User: The target is the addiction module toxin RelE from Methanosphaera, possibly just one domain of it: MTYEVTMEKDLDKKLEEIQSVNFKEYTLFTKKVEQIQNYAPIMKNHRIHFNTFEKPLQDFKWVEVNDKILVFKLDTIKQEIHLCEYLPQEEVFE

The starting binder is a nanobody: QVQLQESGGGLVQPGGSLRLSCAASGRITSTNMMSWFRQAPGKEREFVATAFGRTGGTFYADSVQGRFTVSRDNAKNTVYLQMNSLKPEDTAVYYCAIIKYRSPSSSDTYWGQGTQVTVSS

Co-folded model of the target and the binder:
């Protein structure tokens, strides 16, 4: 019923560090992931959209959390969310 | 205003390895993503791997995960693709790209001319 969450190993290590030095940021991050998990099953049939990168990376989605960008891939067939990277907005957008 | 030159393509046997390079010249910033795409005959161009800005975050297409490694040298404005355990299905023209996102809804992409990779026994 709930989408499975997986992530890149380097992101997992980054999140462990964040958890230890900035628990508030970590908590808000996990709440955002839960929101993605809640929306993923219903987005097909509703006006709910995650942000999608412009071509040529249109297969990847992103959301804002903690003034940063969380990049992820959503597989509706396997019911999986793969977290790719979490980085400051200025690393991605000019 | 940005020019890209790929190199390192060639013919290799299944199970072999190749290392592609792509040097960028012109106006390049640390916020540019440097990416690899590929296009096999009769197929659409597909994503392979990307390296984010100066912090070096990377991610990959499912089909190459664990076999390919992307890296970048920001001092040289160069992105690399180390391709291991090559399969005939990896045969394609490989393109380097620089992707600039000026805003969440506005981007420009600059493409190289491509380098042929052929995996055949």
């Amino acid at each position: 019923m709930t989408y499975e969450v997986t992530m890149e190993k380097d992101l997992d290590k980054k999140l462990e560090e964040i958890q230890s030095v900035n628990f508030k940021e970590y908590t808000l991050f996990t709440k955002k992931v839960e929101q993605i998990q809640n929306y993923a099953p219903i987005m097909k049939n509703h006006r709910i959209h995650f942000n999608t990168f412009e071509k040529p990376l249109q297969d990847f989605k992103w959301v804002e959390v903690n003034d940063k960008i969380l990049v992820f891939k959503l597989d509706t067939i396997k019911q999986e969310i793969h977290l790719c990277e979490y980085l400051p907005q200025e690393e991605v957008f000019e | 205003q940005v020019q890209l030159q790929e190199s390192g393509g060639g013919l290799v046997q299944p199970g072999g390895s190749l290392r592609l390079s792509c040097a960028a010249s012109g106006r390049i910033t640390s916020t540019n993503m440097m990416s690899w795409f590929r296009q096999a005959p009769g197929k659409e161009r597909e994503f392979v791997a990307t390296a984010f800005g100066r912090t070096g975050g990377t991610f990959y297409a499912d089909s190459v995960q664990g076999r390919f490694t992307v890296s970048r040298d920001n001092a040289k404005n160069t992105v690399y693709l180390q391709m291991n355990s090559l399969k005939p299905e990896d045969t394609a023209v490989y393109y380097c790209a620089i992707i600039k996102y000026r805003s969440p809804s506005s981007s420009d992409t600059y493409w190289g001319q491509g380098t042929q990779v052929t995996v055949s026994s």

Where does it sit?

Reply: Its framework and CDR3 meet target Pro56 and Leu57, while its CDR loops reach target Phe53, Glu54, Phe60, strand residues Cys84 and Glu85, and the tail from Glu91 to Glu94. Numbering is sequential along each chain, without an antibody scheme. Every structure and binding verdict here comes from computation rather than experiment.

User: Each candidate is built on the running best and compared with it. What does I99R do? Binder Ile99, in CDR3, rests against target Pro56 and Leu57.

Reply: Predicted affinity decreases sharply, and no reliable pose emerges. Those target side chains are nonpolar, so arginine probably brings a charge where nothing can offset it. The starting design stays the running best.

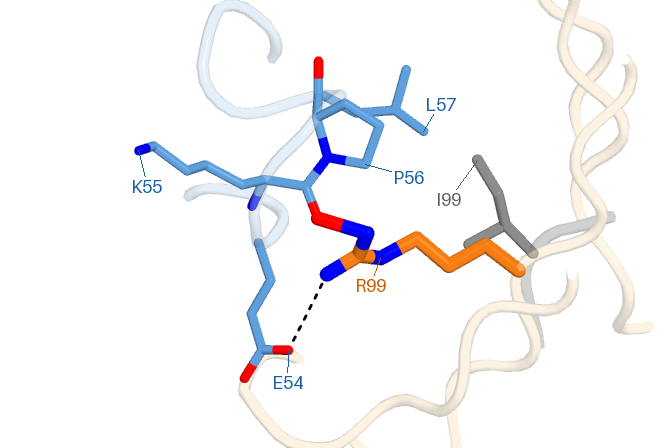
I99R beside target Pro56 and Leu57, with the old side chain gray, the new one orange and target residues blue. Here and below, any dashes link polar atoms that lie close in one sampled model; the text goes by what most predictions agree on, which may be fewer bonds.

User: What about M33Y/Y101W? Binder Met33 in CDR1 touches target Phe53 and Val92. Binder Tyr101 in CDR3 contacts target Phe53, Glu54 and Phe93, and hydrogen-bonds to the backbones of Glu54 and Glu94.

Reply: This candidate scores far below the start and is dropped. Its placement is too uncertain to read contacts. Tyrosine may bury a hydroxyl, and tryptophan lacks the old hydroxyl while adding bulk; either could be responsible.

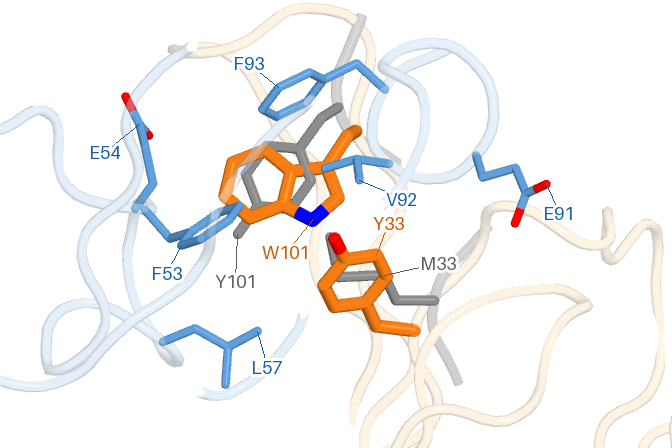
M33Y/Y101W near target Phe53, Glu54, Val92 and Phe93.

User: In CDR2, binder Arg54 forms a salt bridge with target Glu91. How does R54N fare?

Reply: Computed binding goes down, so arginine stays. The pose shifts, with binder Asn54 touching target Leu87 and making a backbone hydrogen bond to Glu85. Binder Arg27 gains a salt bridge to target Glu94, but contacts with target Val92 and Cys84 are lost. The original charge pair probably helps position the loop.

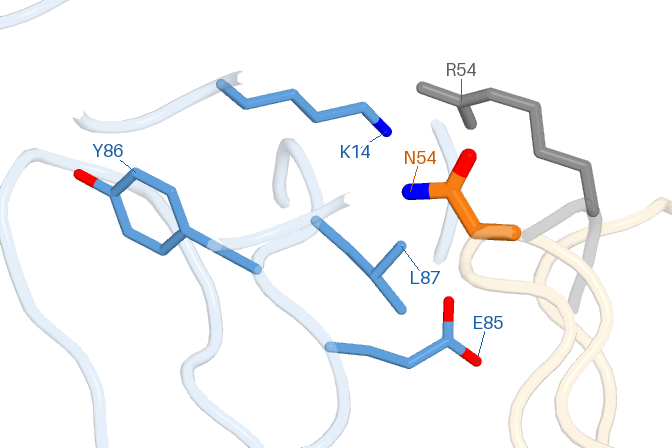
R54N near target Glu85 and Leu87, with the old binder laid onto the new pose.

User: And M33F, replacing the binder methionine that meets target Phe53 and Val92?

Reply: Predicted affinity increases greatly, making this the running best. Binder Phe33 keeps both partners and adds target Leu57, while binder Phe52 gains target Phe60, Val71 and Cys84. A broad, rigid, nonpolar ring seems to fill this hydrophobic patch better and seat the neighboring loop.

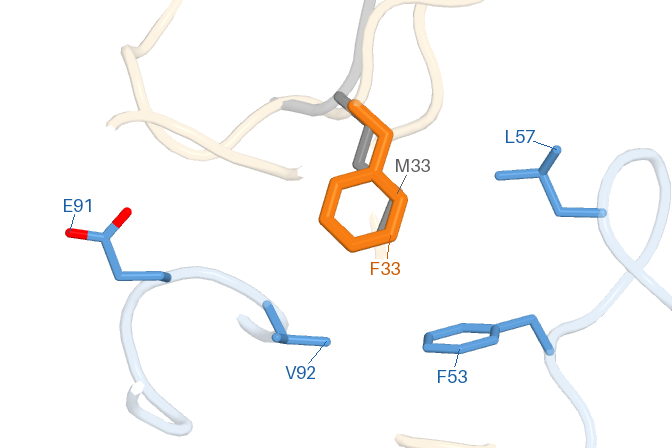
M33F among target Phe53, Leu57 and Val92.

User: Binder Thr29 in CDR1 now hydrogen-bonds to target Glu94. What happens with T29S?

Reply: The mutation is predicted to be deleterious and is not kept. Binder Ser29 finds no stable partner, and binder Phe52 loses target Val71 and Cys84. Serine still has a hydroxyl, so threonine's methyl may be what holds that group in position.

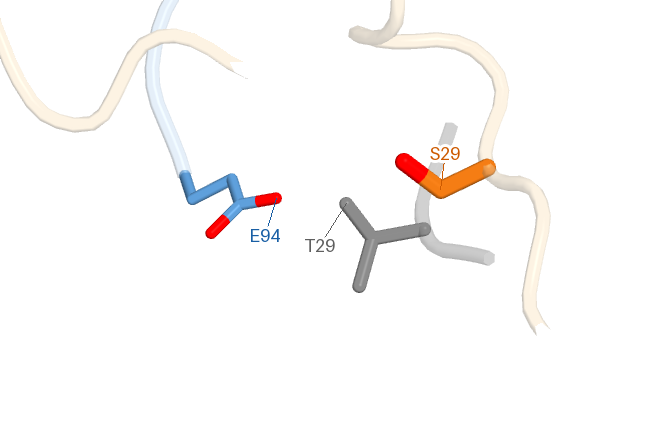
T29S beside target Glu94.

User: Consider T31S/R102Y. Binder Thr31 in CDR1 lies against target Glu91, and binder Arg102 in CDR3 only grazes target Phe93 and Glu94.

Reply: Computed binding goes up, and both mutations join the running best. Binder Ser31 touches target Glu91 and Val92 and hydrogen-bonds to Glu94, against which binder Tyr102 also settles. The smaller serine may fit closer while the ring supports the tail, though their contributions cannot be separated.

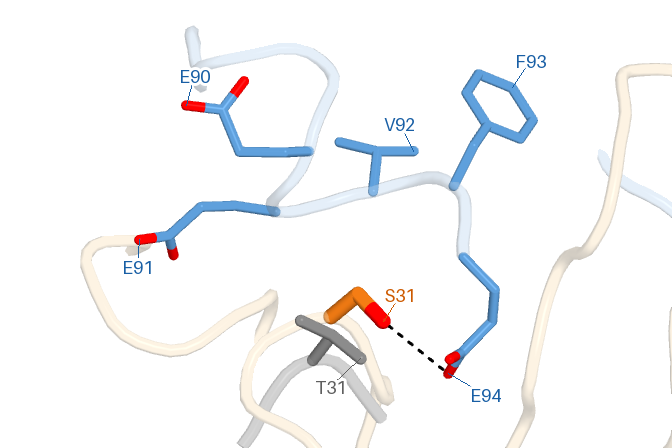
T31S beside the target tail from Glu90 to Glu94.

User: How about F33L/G53Y? Binder Phe33 contacts target Phe53, Leu57 and Val92, while binder Gly53 in CDR2 brushes target Leu87 and Glu91.

Reply: Predicted affinity is much lower, and neither is kept. Binder Leu33 scarcely reaches target Leu57, binder Tyr53 has no lasting contact, and binder Ser31 loses target Glu91 and Val92. Leucine may underfill the patch, or tyrosine may disturb a loop that needs glycine.

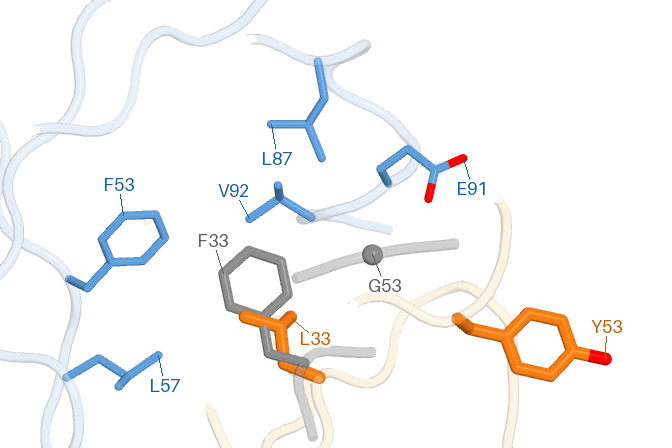
F33L/G53Y near target Phe53, Leu57, Leu87, Glu91 and Val92.

User: S30K/T55V changes two neighbors of target Glu91. Binder Ser30 in CDR1 skims it, and binder Thr55 in CDR2 rests on it with side-chain and backbone hydrogen bonds. What follows?

Reply: The pair is predicted to be neutral, leaving the running best unchanged. Binder Lys30 lies against target Glu90 and Glu91. Binder Val55 still touches target Glu91 but without hydrogen bonds, and binder Arg54 loses its backbone bond there. Lysine near these acids may offset the losses, or those bonds may matter little.

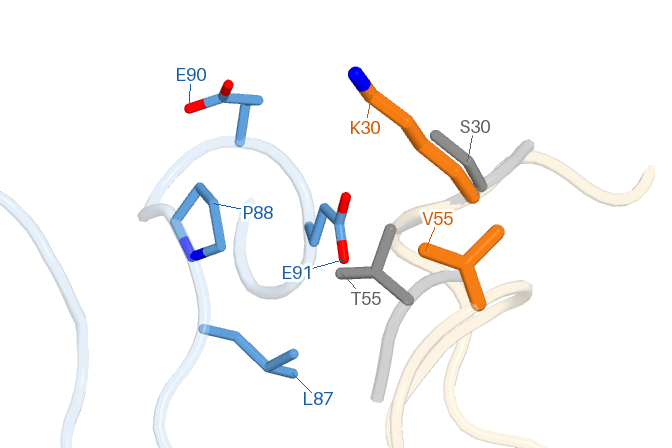
S30K/T55V near target Glu90 and Glu91.

User: What of Y102G/S106D in CDR3? Binder Tyr102 leans on target Glu94, and binder Ser106 is just within reach of target Glu54.

Reply: Predicted affinity decreases, so both are discarded. Binder Gly102 hardly meets target Glu94, and binder Asp106 has no consistent partner. Losing the ring, loosening the loop or putting an acid near a glutamate could each explain it.

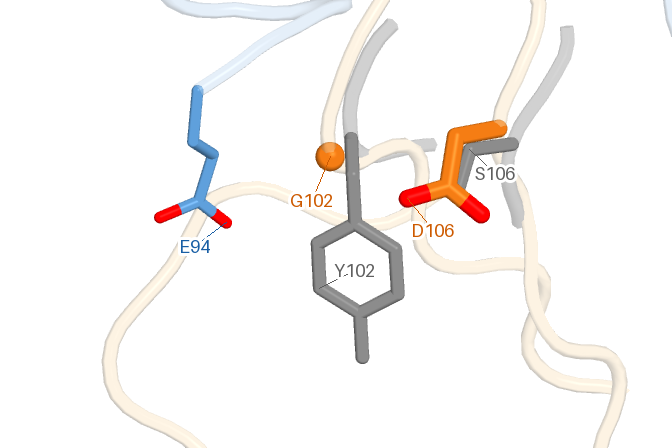
Y102G/S106D, with target Glu94 drawn.

User: Binder Phe59 in CDR2 spans target Glu8, Phe60, Lys73, His82 and Cys84. What does F59A do?

Reply: Computed binding is about unchanged, and the running best retains phenylalanine. Binder Ala59 keeps only target Phe60 and Cys84. However, binder Tyr60 gains a backbone hydrogen bond to target Lys73, and binder Asp62 pairs with target Lys78 while nearing the like-charged Asp75. These adjustments may compensate, and a widely connected residue need not be essential.

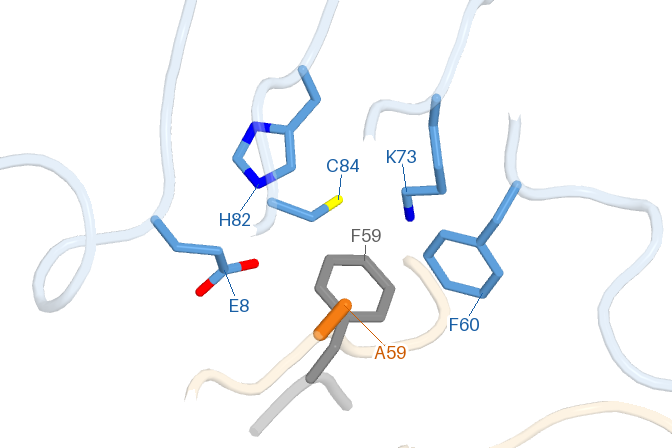
F59A facing target Glu8, Phe60, Lys73, His82 and Cys84.

User: And T29S/S35L in CDR1? Binder Thr29 hydrogen-bonds to target Glu94, and binder Ser35 makes glancing contact with target Leu57.

Reply: It scores far below the running best, yields no dependable pose and is set aside. T29S alone was milder on an earlier background, suggesting that leucine adds crowding near target Leu57, but S35L is not tested alone.

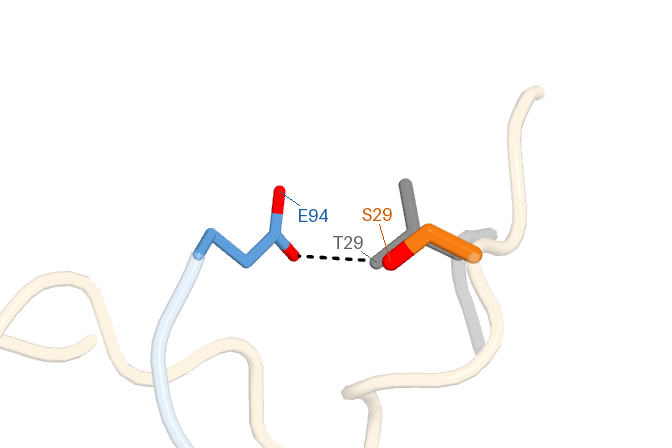
T29S with target Glu94.

User: Take G53Y/S106Y. Binder Gly53 lightly touches target Leu87 and Glu91, as binder Ser106 does target Glu54.

Reply: Computed binding goes down steeply, and the running best stands. Binder Tyr106 makes a backbone hydrogen bond to target Glu54, but binder Tyr53 again finds no regular partner. As with F33L/G53Y, binder Ser31 loses target Glu91 and Val92, and binder Phe52 loses target Val71. That repeated pattern points toward G53Y without isolating it.

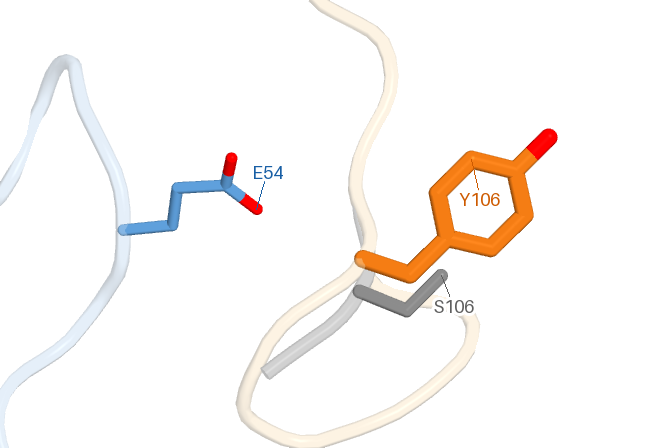
S106Y next to target Glu54.

User: What about T55D/G57T in CDR2? Binder Thr55 touches and hydrogen-bonds to target Glu91, while binder Gly57 has a backbone hydrogen bond to target Glu85.

Reply: Predicted affinity holds about level, so neither is carried forward. Binder Asp55 puts a negative charge near target Glu91, whereas binder Thr57 contacts target Asp10 and Glu85, hydrogen-bonding to the latter. The repulsion and the added contact may cancel.

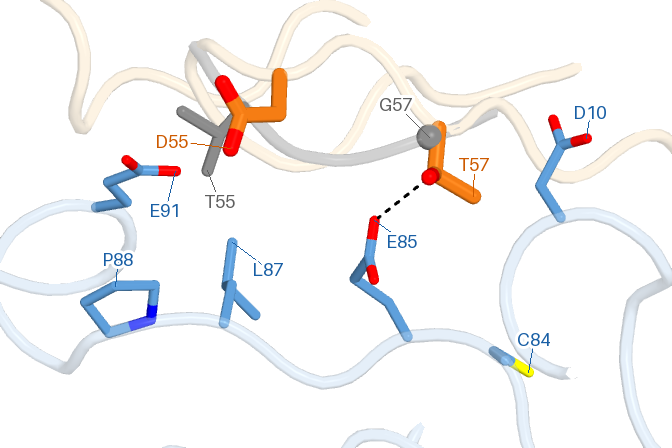
T55D/G57T near target Asp10, Glu85 and Glu91.

User: In CDR3, binder Lys100 only brushes target Glu94, and binder Ser103 does the same to target Phe93. How does K100R/S103G compare?

Reply: It scores above the running best and takes its place. Binder Arg100 rests against target Glu94, binder Gly103 remains marginal, and binder Ser107 gains side-chain and backbone hydrogen bonds to target Glu54. Arginine's broad, positive tip may suit the acidic tail, and glycine may let the loop settle; neither can claim the gain alone.

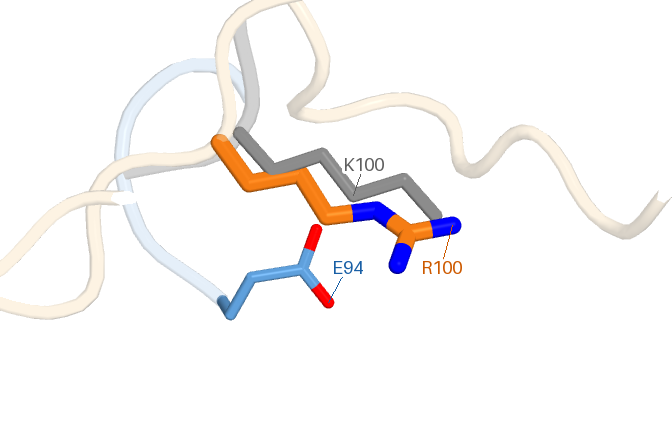
K100R beside target Glu94.

User: What happens when S107E replaces that binder serine, hydrogen-bonded to target Glu54?

Reply: Predicted affinity is lower, so serine stays. Binder Glu107 touches target Glu54 without those bonds, and binder Asn32 loses its hydrogen bond to target Glu94. Exchanging a small hydrogen-bond donor for an acid beside another acid is the likely cost.

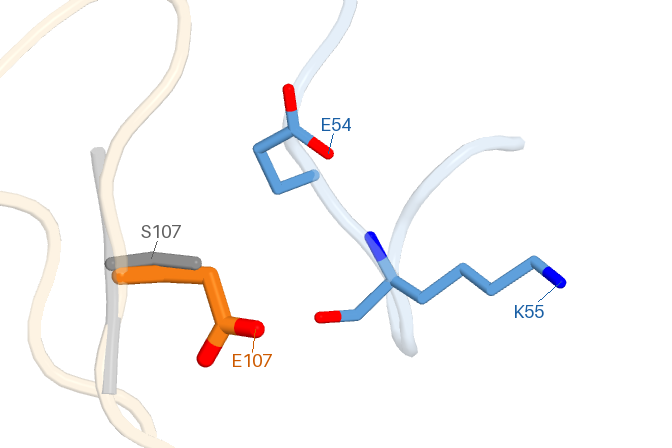
S107E near target Glu54 and Lys55.

User: And G103Y, where the binder glycine just grazes target Phe93?

Reply: This is predicted to be neutral, and glycine remains. Binder Tyr103 contacts target Trp62, Glu64 and Phe93 and hydrogen-bonds to Glu64, but binder Pro104 loses target Trp62. The ring may largely be trading one contact for another.

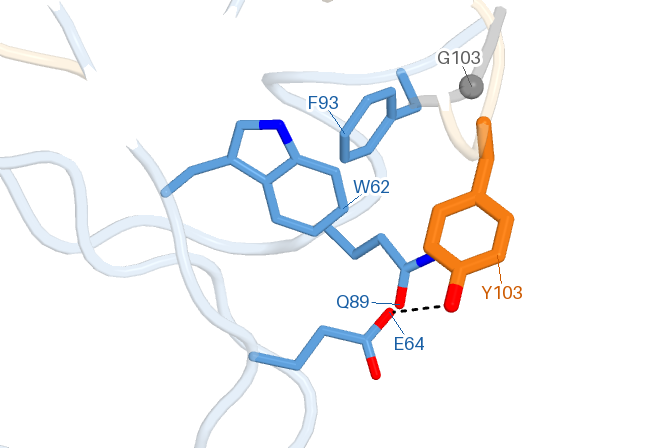
G103Y among target Trp62, Glu64 and Phe93.

User: What does F33L/R100K do? Binder Phe33 sits against target Phe53, Leu57 and Val92, and binder Arg100 against target Glu94.

Reply: Predicted affinity decreases markedly, and the candidate is dropped. Binder Leu33 and Lys100 make only faint contacts, binder Thr29 loses its bond to target Glu94, and binder Ser31 loses target Glu91 and Val92. Earlier running bests tolerated lysine, so leucine is the likelier cause, though it is never tested alone.

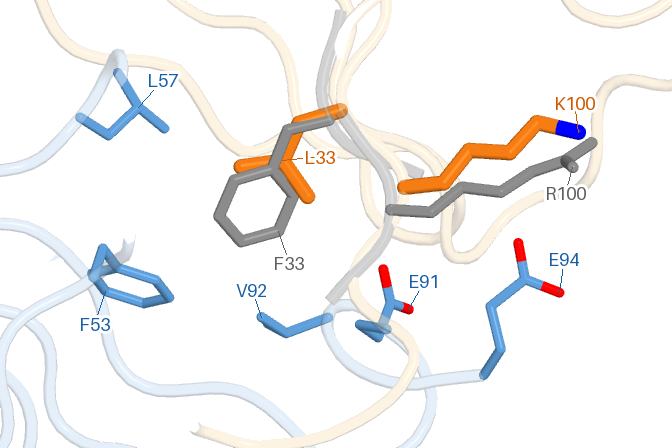
F33L/R100K near target Phe53, Leu57, Val92 and Glu94.

User: Which design comes out best overall?

Reply: The one carrying T31S/M33F/K100R/R102Y/S103G. It has a confidently modelled interface and scores far above the start: QVQLQESGGGLVQPGGSLRLSCAASGRITSSNFMSWFRQAPGKEREFVATAFGRTGGTFYADSVQGRFTVSRDNAKNTVYLQMNSLKPEDTAVYYCAIIRYYGPSSSDTYWGQGTQVTVSS

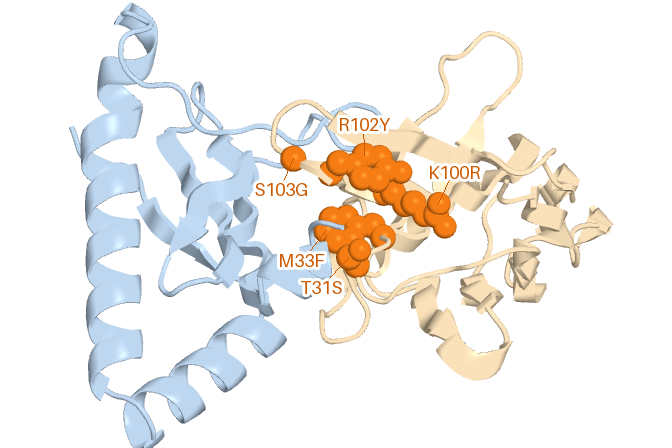
The whole final complex, target pale blue and binder pale orange, with side chains that differ from the start as orange spheres.

User: So what does this target want from a binder?

Reply: The predictions favor a hydrophobic center with polar partners around it. The clearest preferences are phenylalanine at binder position 33, against target Phe53, Leu57 and Val92, and nonpolar Ile99 over target Pro56 and Leu57. Binder Phe37, Phe47, Phe52, Tyr101 and Trp111 extend that surface, though none is tested alone.

At the acidic rim, they favor positive charge and well-placed hydroxyls: binder Arg54 for target Glu91, binder Ser107 for target Glu54, and binder Thr29 for target Glu94. Binder Ser31, Arg100 and Tyr102 also meet that last glutamate, with support only from paired mutations. Binder positions 59 and 103 tolerate very different sizes, and position 55 appears permissive.

The predictions argue against charge at binder position 99, losing the arginine at 54 and placing an acid at 107. On evidence from pairs, they also disfavor leucine or tyrosine at binder position 33, tryptophan at 101, and bulky replacements for binder Ser35 or Gly53.